Mutating a nanobody against a VapC family toxin

The binder covers a mostly helical surface of a type II toxin-antitoxin system VapC family toxin from Geminicoccus. Nonpolar side chains lie beside charged ones on these helices, and neighboring strands and loops complete the site.

The target sequence is MVVDASVAIGAFMPDEPPRARILLSEAAAAGPLYAPAYWSAEVASGFLAAERRLRFTSAHMSAAFASLNELNVNIDMNTPMIAFGPLVHLARQHRLSVYDAGYLELAMRLTVPLLTFDRALARAADAQGVHVPLQ

The starting binder, a nanobody of 116 residues, is QVQLQESGGGLVQAGGSLRLSCVASGRTAGLANFVWFRQAPGKERKFVAAIYRRGTLYAESVKGRFTISRDNAKNTVHLQMNSLKPEDTAVYYCHSVEPEDLESYWGKGTQVTVSS

The predicted pose of the binder on its target:
Amino acid sequence: MVVDASVAIGAFMPDEPPRARILLSEAAAAGPLYAPAYWSAEVASGFLAAERRLRFTSAHMSAAFASLNELNVNIDMNTPMIAFGPLVHLARQHRLSVYDAGYLELAMRLTVPLLTFDRALARAADAQGVHVPLQ
Amino acid sequence: QVQLQESGGGLVQAGGSLRLSCVASGRTAGLANFVWFRQAPGKERKFVAAIYRRGTLYAESVKGRFTISRDNAKNTVHLQMNSLKPEDTAVYYCHSVEPEDLESYWGKGTQVTVSS
Repeated sequence: MVVDASVAIGAFMPDEPPRARILLSEAAAAGPLYAPAYWSAEVASGFLAAERRLRFTSAHMSAAFASLNELNVNIDMNTPMIAFGPLVHLARQHRLSVYDAGYLELAMRLTVPLLTFDRALARAADAQGVHVPLQ
Repeated sequence: QVQLQESGGGLVQAGGSLRLSCVASGRTAGLANFVWFRQAPGKERKFVAAIYRRGTLYAESVKGRFTISRDNAKNTVHLQMNSLKPEDTAVYYCHSVEPEDLESYWGKGTQVTVSS
């Protein structure tokens, strides 16, 4: 299953319902997790933004990084090669950022579901026949 | 390991057609994606077309002229190239990513030359 940054960030927010945590846990139990090479930077940026808004402490962040490392998310290193071709074209077709198109393209390439809370990305995934477990 | 072998290149006059093939061998179970790239001398490799289990993508410069297709029974991908132009002259490479190891595999390339 491909996991986008929004689900990984949401899984560790102490002020949110446990929905993202439950979904991430169920996805990890069901099989391998995958993400594009930039996923960890997006997650770290989201945690830092939450810390700056006082939703998230540095202790929360350290625990979250340790927990995310234990998930053993499989990182796809092919993103730079496809960024100027398939990703740009897919992003244009669905009006996505290239970053969001990378999650979709990976799910299409691996023929696995995509875990995301982004409605635009979920809609694009549906149009491409990629299952999104939570709609 | 996966091996990719392109064929079908050659010399053709402008307006003509060629059909490229890419045959996959080795660990091909689960291969769902193939991408054609091309590289003109002294230029960087450029995207041409991609095929997934569902759906295809085309570079704007080839849309309507090229068609990518797949024969899963033979582990083969085709690129039908019609209305060829001199700017289509390049080495054409087949590419795939194997899902279990996430490794990128390339063919050796096949030369397409379009004369005016």

Residues are numbered sequentially along each chain, not by an antibody scheme. All structures and binding effects here are computed predictions, not experimental findings. Each round mutates the running best, which at first is the starting binder.

Round 1 combines Y52→A and Y58→F in CDR2. Binder Y52 hydrogen-bonds to target E105 and lies against target M108 and R109, while binder Y58 has a backbone hydrogen bond with target H89. Predicted binding with this pair worsens sharply, and no reliable binding mode emerges. Phenylalanine could keep a backbone bond, so losing the ring and hydroxyl at 52 is the likelier cause, though neither mutation is isolated.

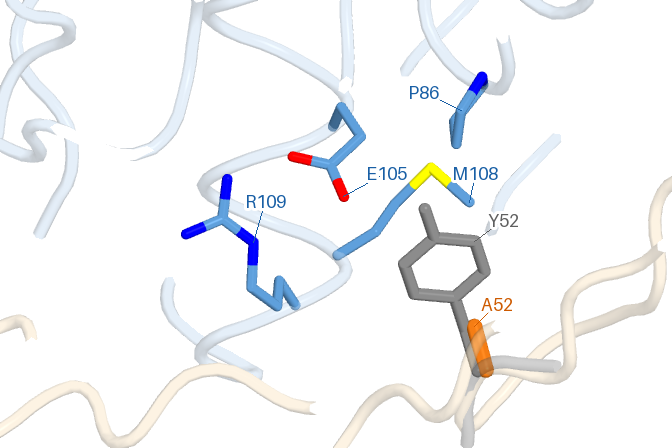
Y52→A is overlaid on the earlier pose near target E105, M108 and R109, with the old side chain gray, the new one orange and target residues blue. The close-ups each come from a single predicted structure, whose polar contacts are dashed; the text goes by what most predictions agree on, which may be fewer bonds.

Round 2 makes R54→G in CDR2 and L102→Y in CDR3. Binder R54 touches target G129. Binder L102 rests on target Y34, N74 and L110 and has a backbone hydrogen bond with target N78. When introduced into this binder, the pair is predicted to impair binding severely. The complex becomes too uncertain to read. A hydroxyl may be costly to bury there, or glycine may loosen CDR2.

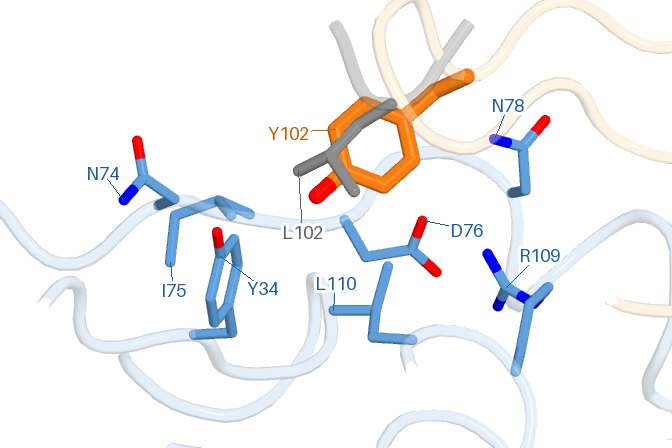
L102→Y is shown with target Y34, N74, N78 and L110.

Round 3 pairs Y52→K with Y58→F, replacing the tyrosines that meet target E105 and H89. These mutations within the binding region strongly disfavor modelled binding, leaving no dependable pose. Lysine could in principle pair with target E105, but a flexible charged chain probably substitutes poorly for a flat ring.

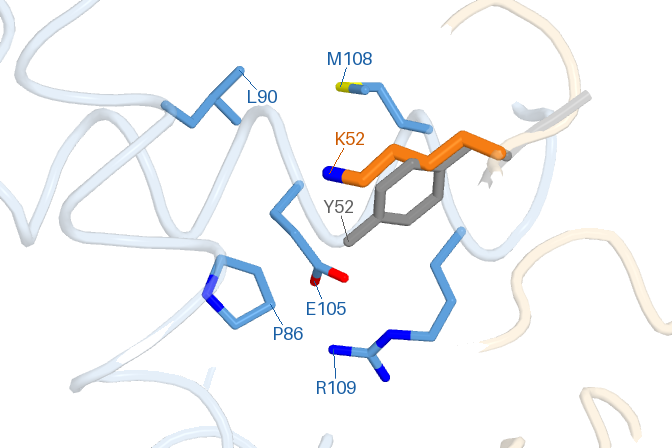
Y52→K is overlaid on the earlier pose near target E105, M108 and R109.

Round 4 makes R53→Y and L102→F. Binder R53, in CDR2, hydrogen-bonds to target T111, and binder L102 lies on target Y34, N74 and L110. After these mutations, the binder is predicted to hold the target more tightly than the running best does, and both carry forward. Binder Y53 touches target T111 without the hydrogen bond. Binder F102 keeps the leucine's contacts and adds target I75, D76 and L106. Fuller coverage of this partly nonpolar patch may help, but the credit cannot be divided between the mutations.

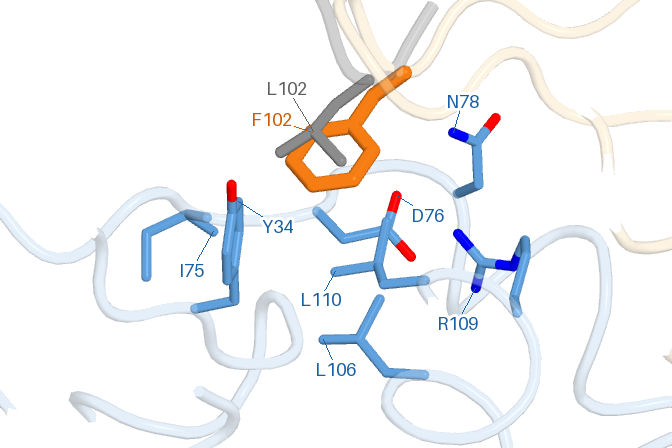
L102→F is shown with target Y34, I75, D76, L106 and L110.

Round 5 makes Y52→W, at the contact with target E105, M108 and R109, and S104→N, at a CDR3 serine that grazes target N78 and M81. Computed binding with the pair worsens. Binder W52 retains the tyrosine's contacts and adds target P86, while binder N104 hydrogen-bonds to target N78 and meets target M81. Other contacts appear too, but binder H95 and W106 both leave target M81. The larger side chains may shift the binder, trading useful packing for less valuable contacts.

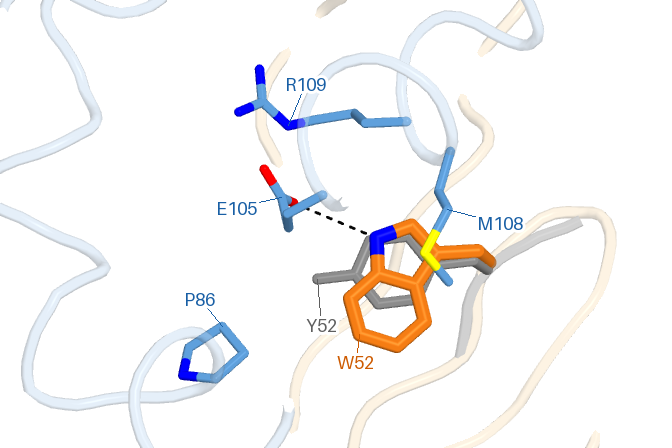
Y52→W is shown with target P86, E105, M108 and R109.

Round 6 combines L57→N and Y58→F in CDR2. The leucine sits on target P86 and L90, and the tyrosine now only brushes target H89. In this binder, the pair greatly impairs predicted binding, and the nanobody cannot be placed with confidence. A polar amide plausibly suits that proline and leucine surface badly, although Y58→F could contribute.

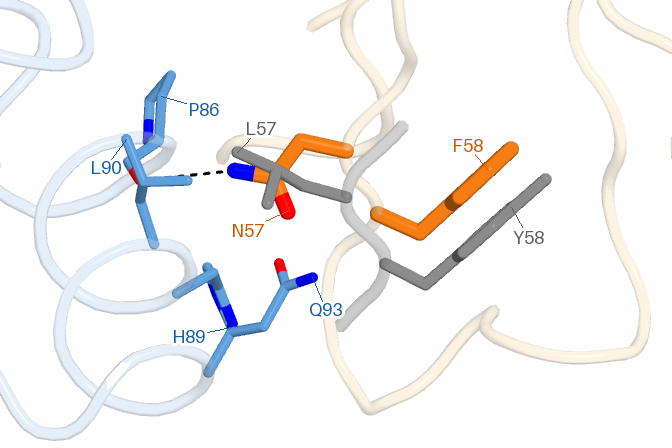
L57→N and Y58→F are shown with target P86, H89, L90 and Q93.

Round 7 makes P99→F in CDR3, where the proline just reaches target L110. This mutation disfavors binding in the model. The new ring settles on target L110, but binder V97 loses its packing against target R109. Proline restricts the backbone, so it may be holding the loop in a useful shape.

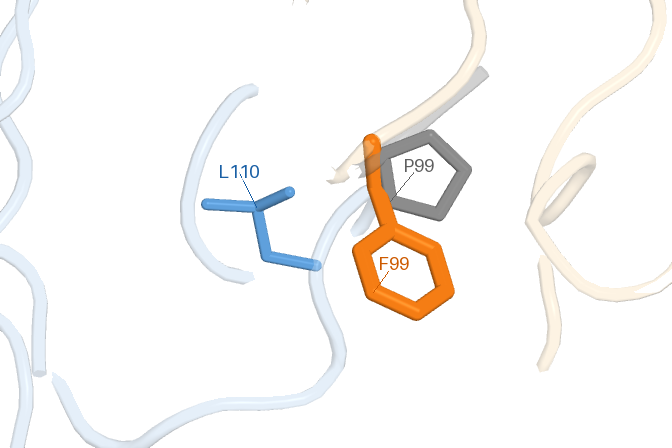
P99→F is shown beside target L110.

Round 8 makes T56→I and Y58→S, at CDR2 residues that skim target Q93 and H89 respectively. Afterward, the binder is expected to hold on about as tightly as the running best, which stays unchanged. Binder I56 finds no lasting contact, and binder S58 still skims target H89. The ring at 58 seems dispensable, which points toward positions 52 and 57 in the earlier losses involving Y58→F.

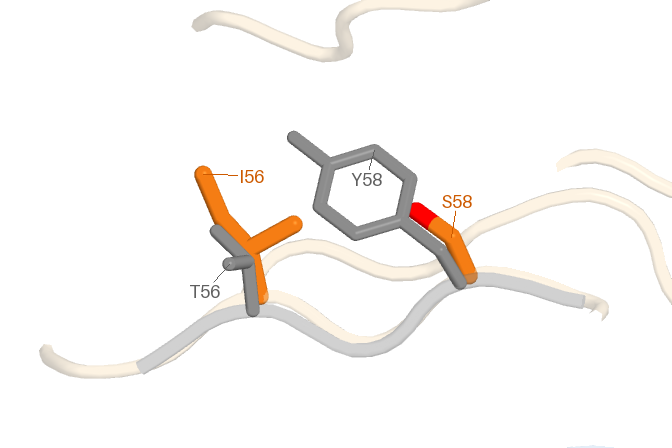
T56→I and Y58→S are shown, with no target residue near enough to draw.

Round 9 makes N33→Q in CDR1, where the asparagine leans on target R109. Predicted binding with N33→Q improves, and the mutation is kept. Glutamine preserves that contact and adds a hydrogen bond to target E105, probably because its extra methylene brings the amide within reach of the carboxylate. Binder A32, F37 and R54 also gain contacts with target R109, M81 and Q128 respectively.

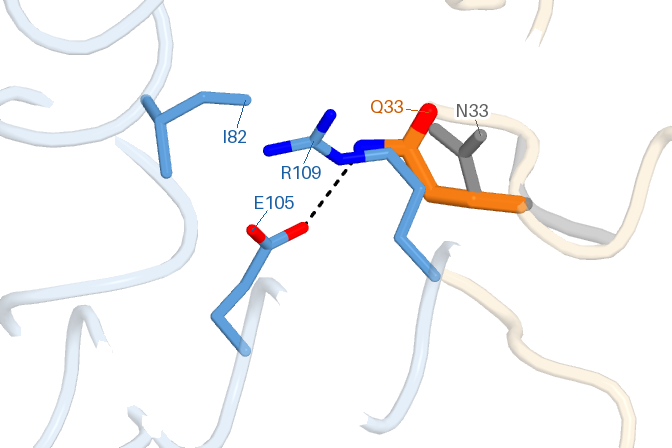
N33→Q is shown with target I82, E105 and R109.

Round 10 makes F102→I, replacing the ring that covers target Y34, I75, D76 and L110. When introduced into this binder, it severely impairs computed binding, and no trustworthy complex results. Leucine and phenylalanine both fit here, so being nonpolar is apparently not enough. Isoleucine branches next to the backbone and may disturb the backbone hydrogen bond with target N78.

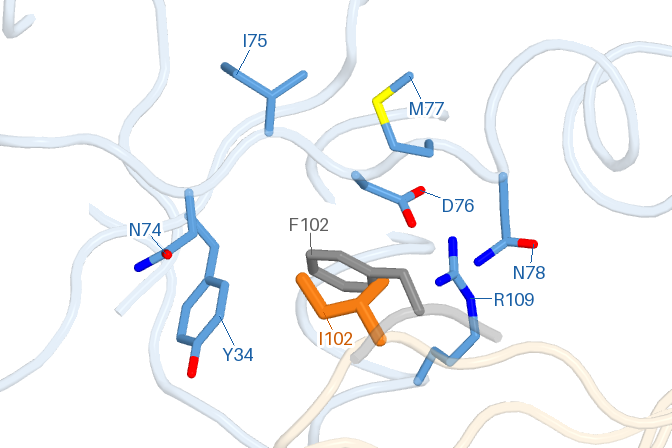
F102→I is shown with target Y34, I75, D76 and N78.

Round 11 makes P99→E at the light contact with target L110. The mutation is predicted to disfavor binding. Glutamate only grazes target R109 and L110, forming no salt bridge. Binder F102 gains target L106, but binder A32, R54 and L57 lose their packing on target R109, Q128 and H89. Two very different replacements now fare worse than proline, consistent with a role in loop shape.

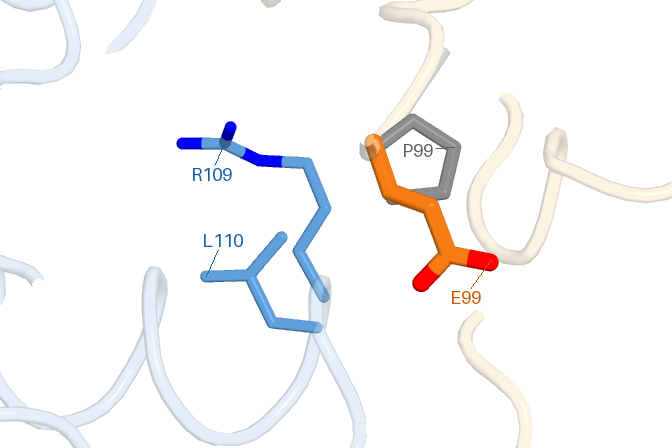
P99→E is shown with target R109 and L110.

Round 12 makes G55→S in CDR2, at a glycine in faint contact with target Q128. After G55→S, the modelled binder holds on about as tightly as the running best does, and the mutation is not kept. Serine hydrogen-bonds to target Q128 while binder R54 loses its contact there, so the two effects may cancel.

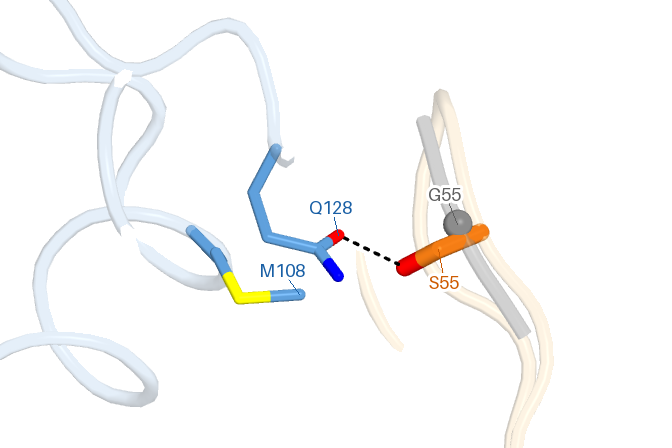
G55→S is shown with target M108 and Q128.

Round 13 makes V97→S in CDR3, where valine nestles against target N78 and R109. Predicted binding with V97→S worsens greatly. Serine scarcely reaches either residue, and binder L57 loses target H89, although binder H95 gains packing on target M81. Valine's methyl groups probably fill space that a small polar side chain leaves open.

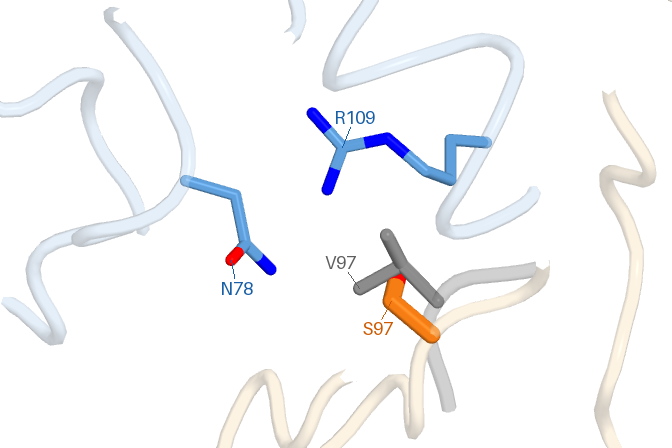
V97→S is shown with target N78 and R109.

Round 14 combines H95→Y and S104→A in CDR3. In the running best, these residues only brush target M81 and N78 respectively. Introduced together, the mutations improve predicted binding, and both carry forward. Binder Y95 lies against target M81 and I82, while binder A104 remains marginal. A larger ring on two nonpolar side chains is the likelier explanation, though it is not tested alone.

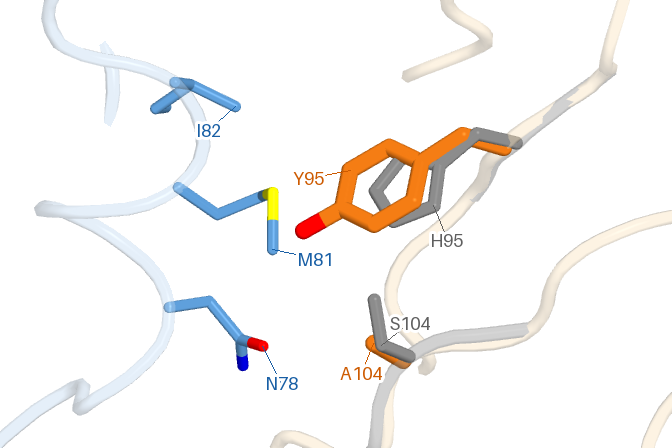
H95→Y and S104→A are shown with target N78, M81 and I82.

Round 15 makes Y52→R and V97→R. Both old residues touch target R109, with the tyrosine also bonding to target E105 and the valine meeting target N78. The pair strongly disfavors computed binding and gives no credible pose. Two long positive side chains near target R109 could bring both repulsion and crowding.

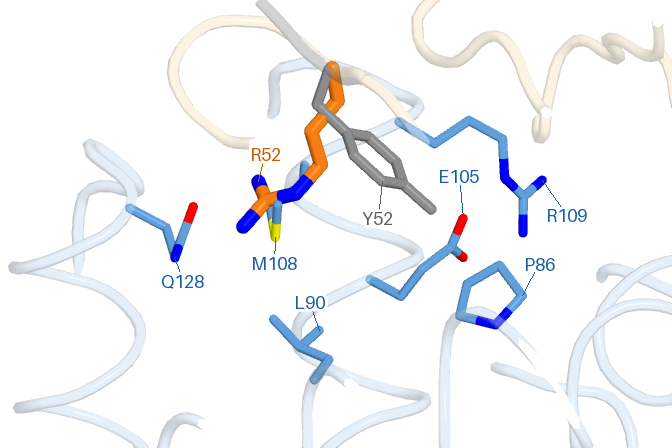
Y52→R is overlaid on the earlier pose near target E105, M108 and R109.

Round 16 makes L57→T and Y95→D. The leucine contacts target P86, H89 and L90, and the tyrosine covers target M81 and I82. After these mutations, the binder is predicted to hold on far more loosely than the running best does, and its placement is uncertain. Both reduce nonpolar surface, and aspartate would put a charge against a hydrophobic patch, so either may be responsible.

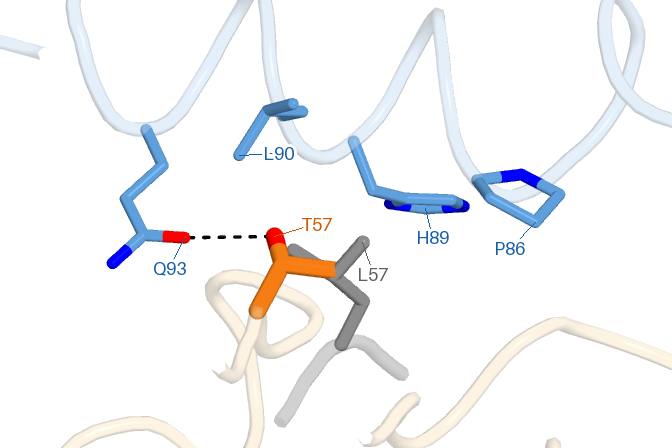
L57→T is shown with target P86, H89, L90 and Q93.

Round 17 makes G30→L in CDR1, where glycine grazes target R109, and F102→L, at the ring spanning target Y34, N74, I75, D76 and L110. Predicted binding with the pair holds, and the running best stays. Binder L30 makes no stable contact. Binder L102 keeps target Y34, D76 and L110 and the backbone bond with target N78. Elsewhere, binder Y58 regains its backbone bond with target H89, and binder A32 leaves target R109. Leucine seems adequate here, which cautions against crediting round 4 to phenylalanine alone.

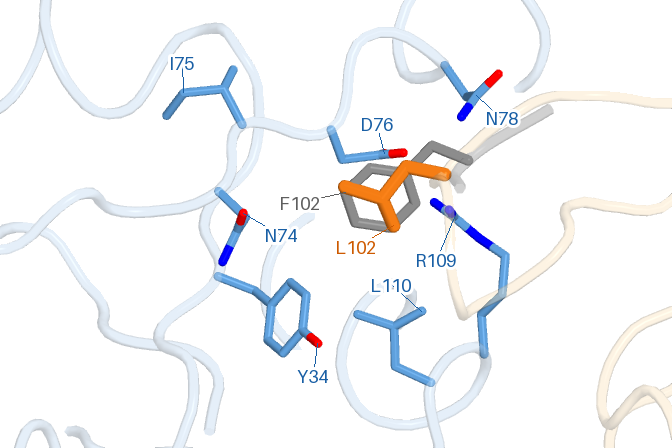
F102→L is shown with target Y34, D76, N78 and L110.

Round 18 pairs L57→F with Y95→D, again changing the residues over target P86, H89 and L90 and over target M81 and I82. In this binder, the pair is predicted to impair binding heavily, with no reliable pose to inspect. Aspartate is shared with round 16 and is the natural suspect, so the effect of phenylalanine at 57 remains unknown.

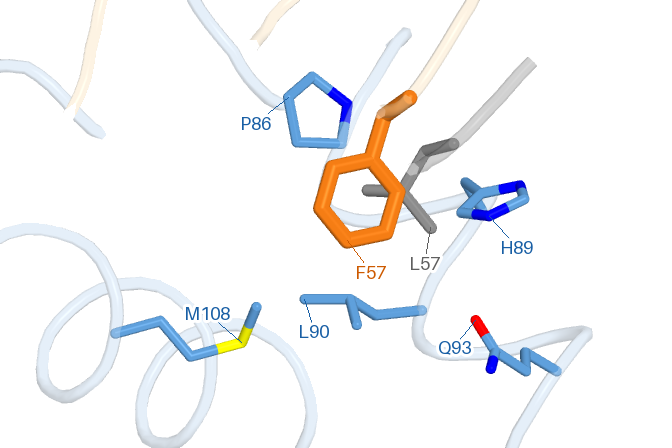
L57→F is shown with target P86, H89, L90 and M108.

The best design overall comes from round 14 and carries N33→Q, R53→Y, H95→Y, L102→F and S104→A. Its predicted binding is far better than that of the starting binder, and its interface is modelled with confidence.

Its sequence is QVQLQESGGGLVQAGGSLRLSCVASGRTAGLAQFVWFRQAPGKERKFVAAIYYRGTLYAESVKGRFTISRDNAKNTVHLQMNSLKPEDTAVYYCYSVEPEDFEAYWGKGTQVTVSS

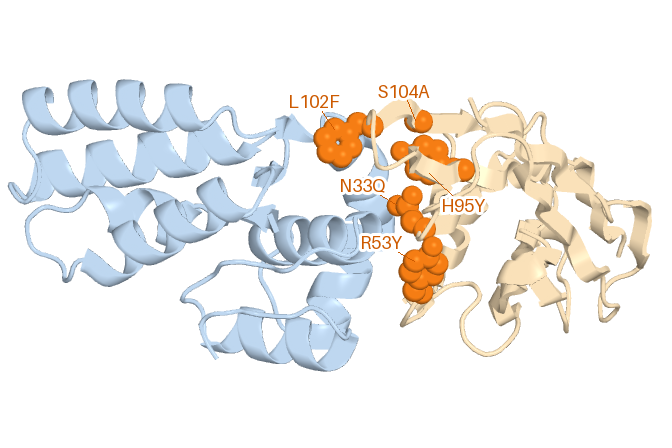
The final complex shows the target in pale blue and the binder in pale orange, with side chains that differ from the start as orange spheres.

Against this target, the predictions favor neutral hydrogen-bond donors around target E105 and R109, supplied by tyrosine at binder position 52 and glutamine at 33. Around these they favor well-fitted nonpolar packing: valine at 97 against target N78 and R109, leucine at 57 on target P86 and L90, tyrosine at 95 on target M81 and I82, and phenylalanine or leucine at 102 by target Y34 and L110. Binder Y53 rests on target T111, and the unmutated framework residues F47 and W106 add contacts near target P86 and M81. Proline is preferred at binder position 99, while 30, 55, 56 and 58 appear more tolerant.

The predictions disfavor serine at binder position 97, isoleucine at 102, and phenylalanine or glutamate at 99. With less certainty, because the mutations come in pairs, they also argue against replacing binder Y52 and against asparagine at 57, aspartate at 95 or tyrosine at 102. A new contact seems to help little when it displaces packing that the binder already has.